The target is an SH3-like domain-containing protein from Actinophytocola sp.

Target sequence: MTLEPGLAVRTRLHSASGHTRLPIYVRGRPGTVHALRGHFPFPDELARHGRAEPQALYCVRFLATDLWGPDAGEHRVYLDLFESYLEIEG

Starting nanobody, numbered sequentially along the chain: QVQLQESGGGLVQPGGSLRLSCAASGSISNSYLIGWYRQAPGKQREPVAISDSRGETDYAEPVKGRFTISRDNAQNKVYLQMNSLKPEDTAVYYCWLEFRRTGRNSWGQGTQVTVSS

Predicted starting complex, target first:
């Protein structure tokens, strides 16, 4: 399923593979899909099994205040995140 | 909105321990995430420990093995046990909760931890 730009998403606390590849400041945080970058082998699965099916990689936008709290300023942070790190925000 | 108040901060020598407490004004059993952030002088506030509703935890690399987050849902409290403290742990520590759906966060006012000989 392709996530569309503008879709509200949330990063998972842990990756699907159990490896912790996300920095802690972006764990469990609300964001917005900005763009699809393409499909690439998922690194957590590749590291675990030596092979991986391609997975969508999205550019996701976060508000700095959602990552570091009210004193973080008004800027936005863009991170490229695999679909396995994301869930749709209900 | 749940209000949060931290306590347990203070001055401690390197290698010492402190246990931070966070009292919530309401139930924390429905929280999506609980956590502790810290802010050293001149630096951005950063997360040090988080825990989700399933009880899974994660820690910033500099504190792994030394800090432990926990909660007491019956008393609506969140804790941070800090062992083997180092001068670089000196910061204001903030308790943090996030509730489902809206991404709304509750932040405490902070408690100062100073590690110095």

All structures and binding outcomes here are computed predictions, and none has been measured.

## Design 1

The binder's Tyr32 (CDR1) contacts target Arg10 and Glu87, Tyr59 (CDR2) grazes target Ile24, and Glu98 (CDR3) forms salt bridges with target Arg10 and Arg29. Is the p.Tyr32Gly, p.Tyr59His, p.Glu98Lys variant predicted to bind more strongly than the starting design?

Result: No, far more weakly. No reliable pose emerges. Lysine may be repelled by the arginines, though no mutation is tested alone.

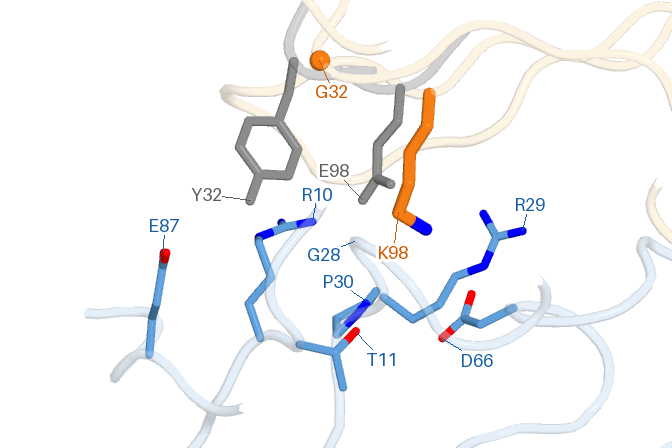
Mutations p.Glu98Lys and p.Tyr32Gly near target Arg10, Arg29 and Glu87, with old side chains gray, new ones orange and target residues blue. These views use one predicted model apiece and draw its polar contacts as dashes; the text follows the consensus of the predictions, so the two can differ.

## Design 2

In CDR3, Trp96 lies against target Arg29, near Glu98's salt bridges. May I ask whether p.Trp96Tyr with p.Glu98Tyr is bad news for predicted binding?

Result: Yes, it's bad news. The pose is uncertain; tyrosine may cover Arg29 less well than tryptophan, or crowd position 98.

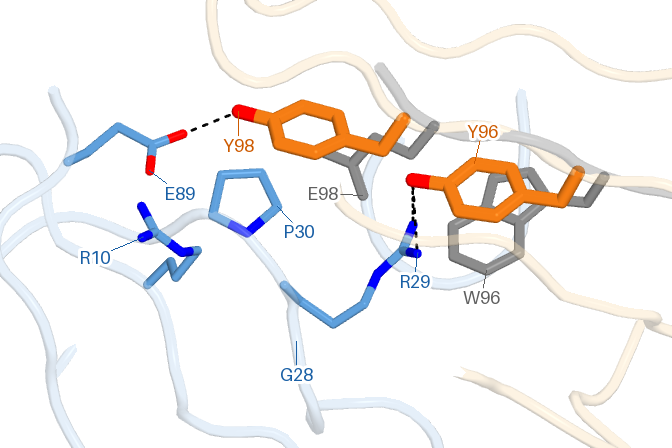
Mutations p.Trp96Tyr and p.Glu98Tyr near target Arg10 and Arg29.

## Design 3

Tyr32 rests on target Arg10 and hydrogen-bonds to target Glu87, Asp52 (CDR2) touches target Leu13, and Phe99 (CDR3) has no lasting contact. True or false: p.Tyr32Lys, p.Asp52Asn and p.Phe99Arg would cost predicted binding.

Result: False; it gains greatly, and this becomes the current lead. Lys32 stays on Arg10 despite their like charges and pairs with target Glu89. Asn52 keeps Leu13, Arg99 stays free, and binder Arg54 pairs with Glu87. Added positive charge may suit these glutamates, but the credit is shared.

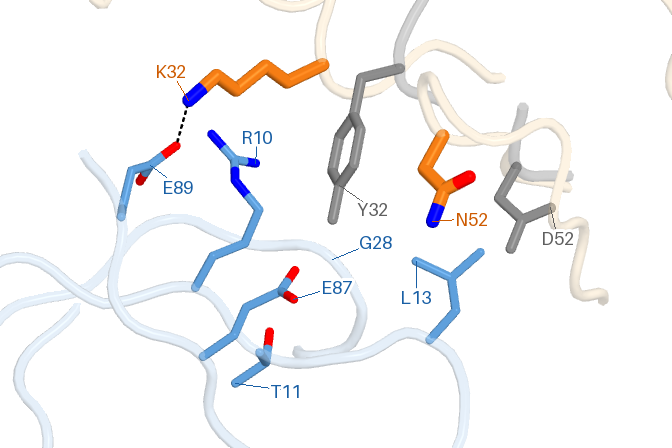
Mutations p.Tyr32Lys and p.Asp52Asn near target Arg10, Leu13, Glu87 and Glu89.

## Design 4

Leu33 (CDR1) sits against target Gly28 and Arg29, while Gly103 (CDR3) has no stable contact. Do p.Leu33Ser and p.Gly103Asp make this a weaker binder in the model?

Result: Yes, far weaker. No dependable pose forms, perhaps because serine is too small and polar to replace leucine, although Asp103 may contribute.

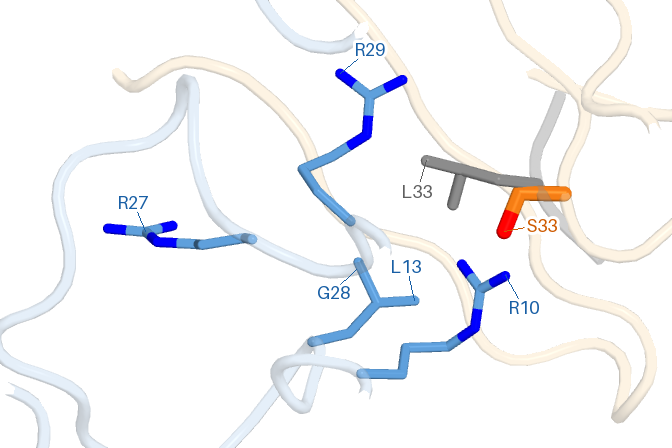
Mutation p.Leu33Ser near target Gly28 and Arg29.

## Design 5

Ile50 (CDR2) nestles against target Leu13, Ile24 and Arg27. Is the p.Ile50Ser variant predicted to bind more strongly than the current lead?

Result: No, far more weakly. Serine only brushes Leu13, and framework Arg45 loses its salt bridge to target Asp71. This greasy patch probably needs a substantial nonpolar partner.

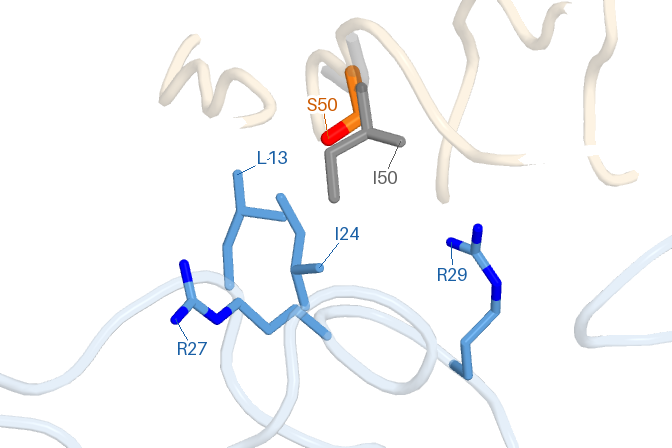
Mutation p.Ile50Ser near target Leu13, Ile24 and Arg27.

## Design 6

Leu33 covers target Gly28 and Arg29. Is p.Leu33Pro bad news for modelled binding?

Result: Yes, very bad news. Proline merely skims target Arg10, and binder Ile50 loses target Arg27. The ring probably lacks leucine's reach and may distort the backbone.

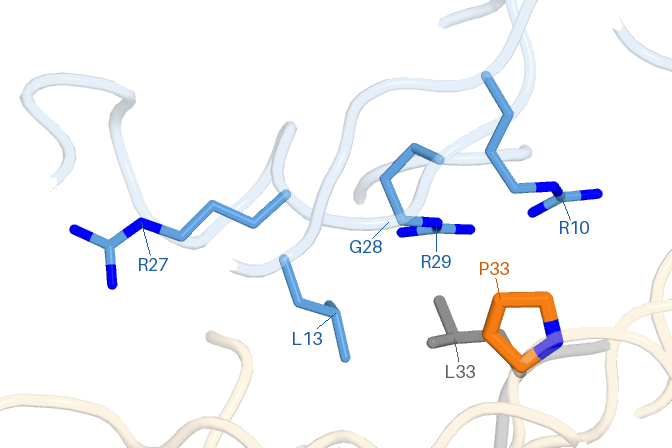
Mutation p.Leu33Pro near target Arg10, Gly28 and Arg29.

## Design 7

Lys32 pairs with target Glu89, and Glu98 with target Arg10. True or false: p.Lys32Val with p.Glu98Gln would cost predicted binding.

Result: True, binding is lost. Val32 touches only Arg10, while Gln98 hydrogen-bonds to Arg10 and meets target Pro30. Losing the Glu89 pairing may matter, but the mutations cannot be separated.

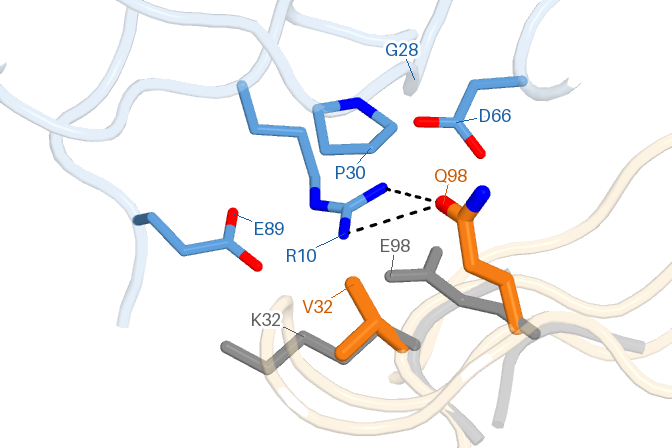
Mutations p.Lys32Val and p.Glu98Gln near target Arg10, Pro30 and Glu89.

## Design 8

Leu33 offers target Gly28 and Arg29 a nonpolar surface. Does p.Leu33Asn weaken predicted binding?

Result: Yes, it is weaker. Asparagine hydrogen-bonds to Gly28's backbone, but binder Ile50 slips off target Arg27. A polar bond apparently cannot replace hydrophobic packing here.

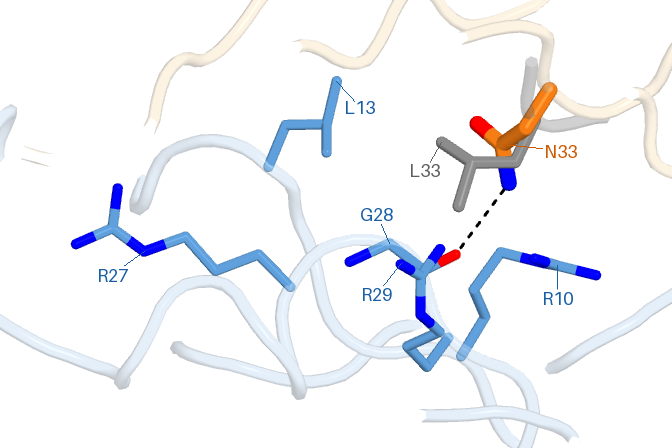
Mutation p.Leu33Asn near target Arg27, Gly28 and Arg29.

## Design 9

In CDR2, Asn52 touches target Leu13, Arg54 pairs with target Glu87, and Thr57 makes a backbone hydrogen bond with target His14. Is the p.Asn52Ile, p.Arg54Ala, p.Thr57Leu variant predicted to outbind the current lead?

Result: No, it is far weaker, with no trustworthy pose. Alanine cannot form the salt bridge, and the other mutations may reshape the loop.

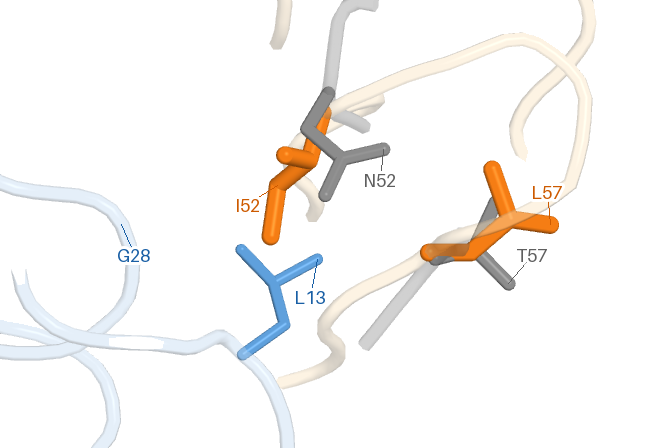
Mutations p.Asn52Ile and p.Thr57Leu, laid onto the earlier design's pose, near target Leu13 and Gly28.

## Design 10

Lys32 contacts target Arg10 and Glu89, while Asn105 (CDR3) grazes target Thr65 and Asp66. May I ask whether p.Lys32Gln with p.Asn105Met is bad news for predicted binding?

Result: Yes, it's bad news. Gln32 holds no steady contact, and Met105 leans on Asp66. Losing lysine's contacts or placing a nonpolar group beside an acid could each be responsible.

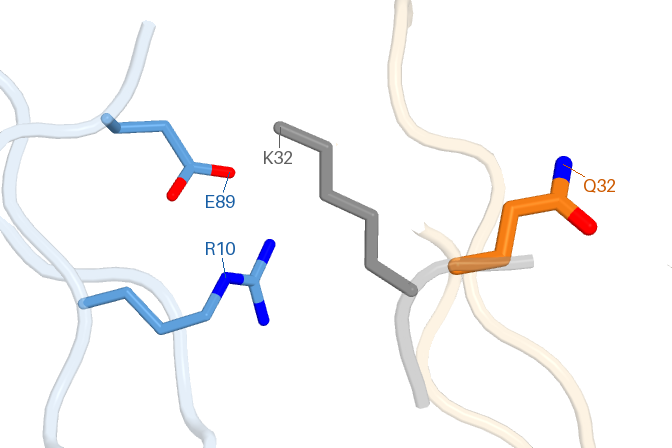
Mutation p.Lys32Gln near target Arg10 and Glu89.

## Design 11

Tyr59 brushes target Ile24 and Arg27, Glu98 pairs with target Arg10, and Asn105 skims target Thr65 and Asp66. True or false: p.Tyr59Phe, p.Glu98Ile and p.Asn105Asp would cost modelled binding.

Result: True, much is lost, and the pose is unreliable. Asp105 may repel Asp66, or Ile98 may crowd its surroundings.

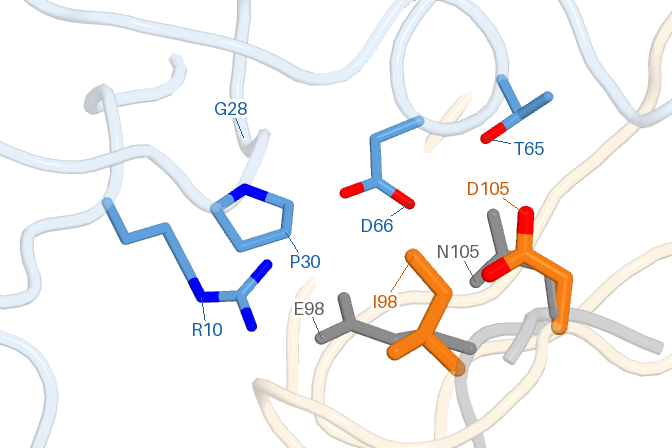
Mutations p.Glu98Ile and p.Asn105Asp near target Arg10, Thr65 and Asp66.

## Design 12

Lys32 lies along target Arg10 and pairs with target Glu89; Asn105 lightly touches target Thr65 and Asp66. Do p.Lys32Arg and p.Asn105Leu make a weaker predicted binder?

Result: Yes, far weaker. Arg32 keeps lysine's contacts, so these do not explain the drop. Leu105 presses on Asp66, possibly a poor match, and binder Arg45 loses target Asp71.

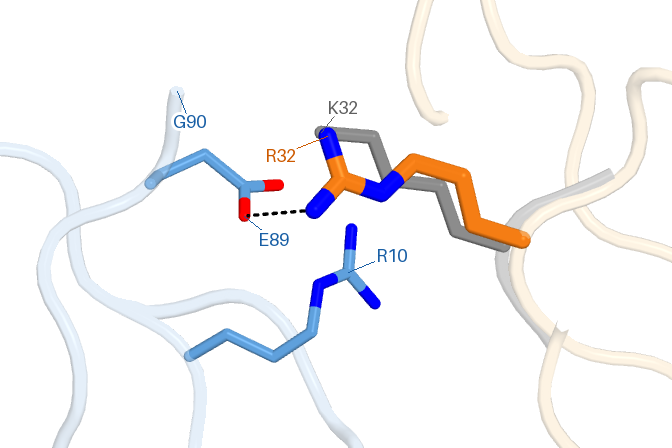
Mutation p.Lys32Arg near target Arg10 and Glu89.

## Design 13

In CDR1, Ser31 has no lasting contact, and Leu33 meets target Gly28 and Arg29. Is the p.Ser31Val, p.Leu33Pro variant a stronger predicted binder than the current lead?

Result: No, far weaker. Val31 stays free, Pro33 touches target Arg10 instead, and binder Ile50 again loses target Arg27. Proline alone did similar damage, so it is the likely cause.

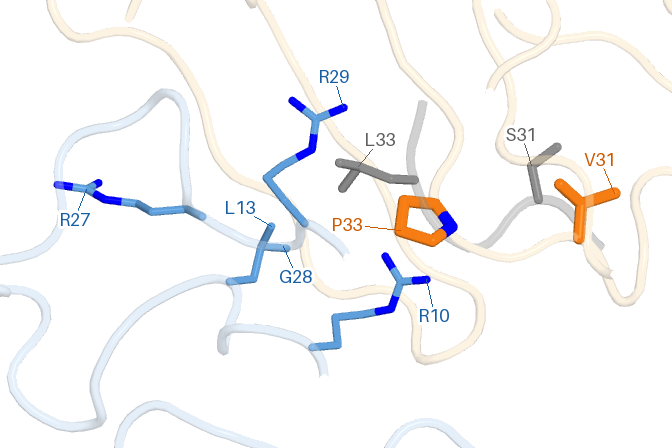
Mutations p.Ser31Val and p.Leu33Pro near target Arg10, Gly28 and Arg29.

## Design 14

Lys32 pairs with target Glu89, Asn52 touches target Leu13, and Glu98 pairs with target Arg10. Are p.Lys32Asn, p.Asn52Asp and p.Glu98Leu bad news for predicted binding?

Result: Yes, very bad news. Asn32 disengages, Asp52 keeps Leu13, and Leu98 meets target Arg29 and Pro30. Binder Arg54 also loses target Glu87, so weaker attraction to the target's glutamates may contribute.

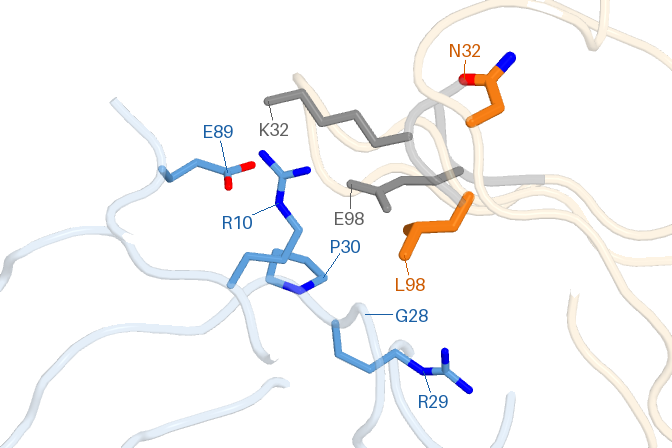
Mutations p.Lys32Asn and p.Glu98Leu near target Arg10, Arg29, Pro30 and Glu89.

## Design 15

Glu98 forms a salt bridge with target Arg10. True or false: p.Glu98Gly would cost predicted binding.

Result: False; it gains binding and becomes the current lead. Glycine has no steady contact itself, but binder Arg99 now makes a backbone hydrogen bond with Arg10 and settles against target Pro30 and Asp66. Extra room or flexibility probably lets the loop move in, which the larger replacements at 98 may not allow.

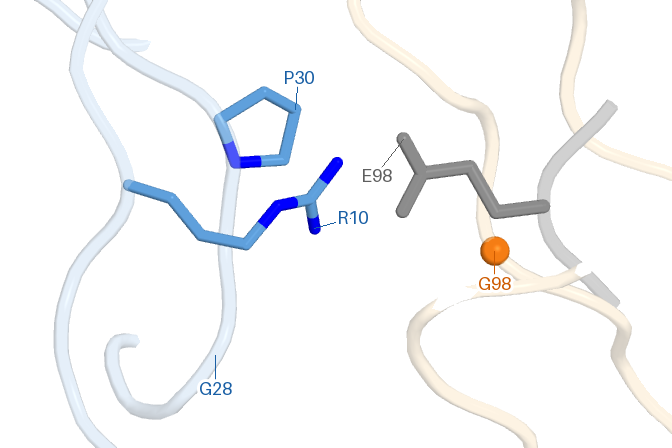
Mutation p.Glu98Gly near target Arg10 and Pro30.

## Design 16

Leu33 contacts target Leu13, Gly28 and Arg29, while Asp58 (CDR2) forms salt bridges with target Arg21 and Arg27. Do p.Leu33Ile and p.Asp58Val weaken predicted binding?

Result: No, they strengthen it, and both are kept. Ile33 retains only Gly28, while Val58 joins binder Ile50 against target Leu13, Ile24 and Arg27. Covering this patch may be worth more than the salt bridges, though neither mutation is tested alone.

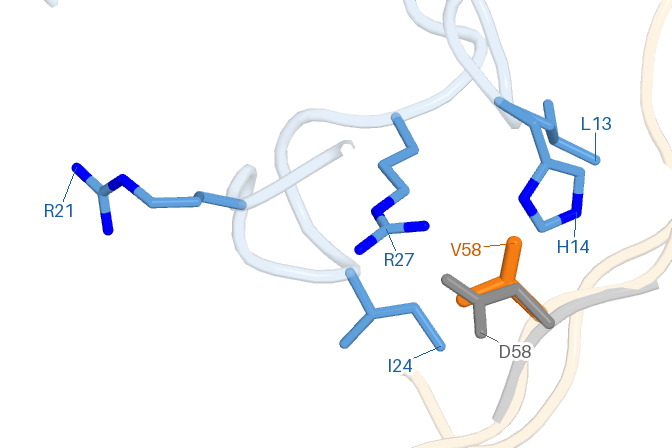
Mutation p.Asp58Val near target Leu13, Arg21, Ile24 and Arg27.

## What the predictions favor

Design 16 is the best overall, with a confidently modelled interface and far stronger predicted binding than the start. It carries p.Tyr32Lys, p.Leu33Ile, p.Asp52Asn, p.Asp58Val, p.Glu98Gly and p.Phe99Arg.

Final sequence: QVQLQESGGGLVQPGGSLRLSCAASGSISNSKIIGWYRQAPGKQREPVAISNSRGETVYAEPVKGRFTISRDNAQNKVYLQMNSLKPEDTAVYYCWLGRRRTGRNSWGQGTQVTVSS

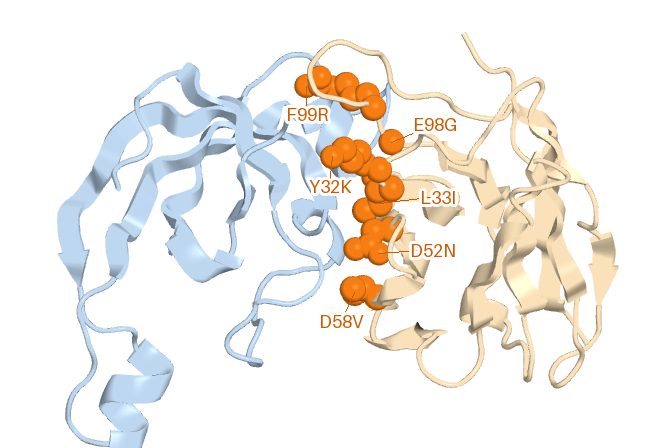
The whole final complex, with the target pale blue, the binder pale orange and side chains that differ from the start as orange spheres.

The predictions favor branched, nonpolar binder residues at 50 and 58 against target Leu13, Ile24 and Arg27, and leucine or isoleucine at 33 against target Gly28. In CDR3, they favor glycine at 98 beside Arg99, which ends up salt-bridged to target Asp66. Lys32 on target Arg10 and Asn105 hydrogen-bonded to Asp66 are worth keeping, although their replacements always came with other mutations.

The binder's Trp96 on target Arg29 also supports the interface, as do framework Tyr37, Gln44, Arg45, Pro47 and Trp107, never varied here, around target Ile24, Tyr25 and Leu67 to Pro70.

The predictions argue against serine at 50, proline or polar residues at 33 and, less certainly, bulky residues at 98 or nonpolar and acidic ones at 105. They also suggest that a salt bridge can be worth giving up when closer packing takes its place.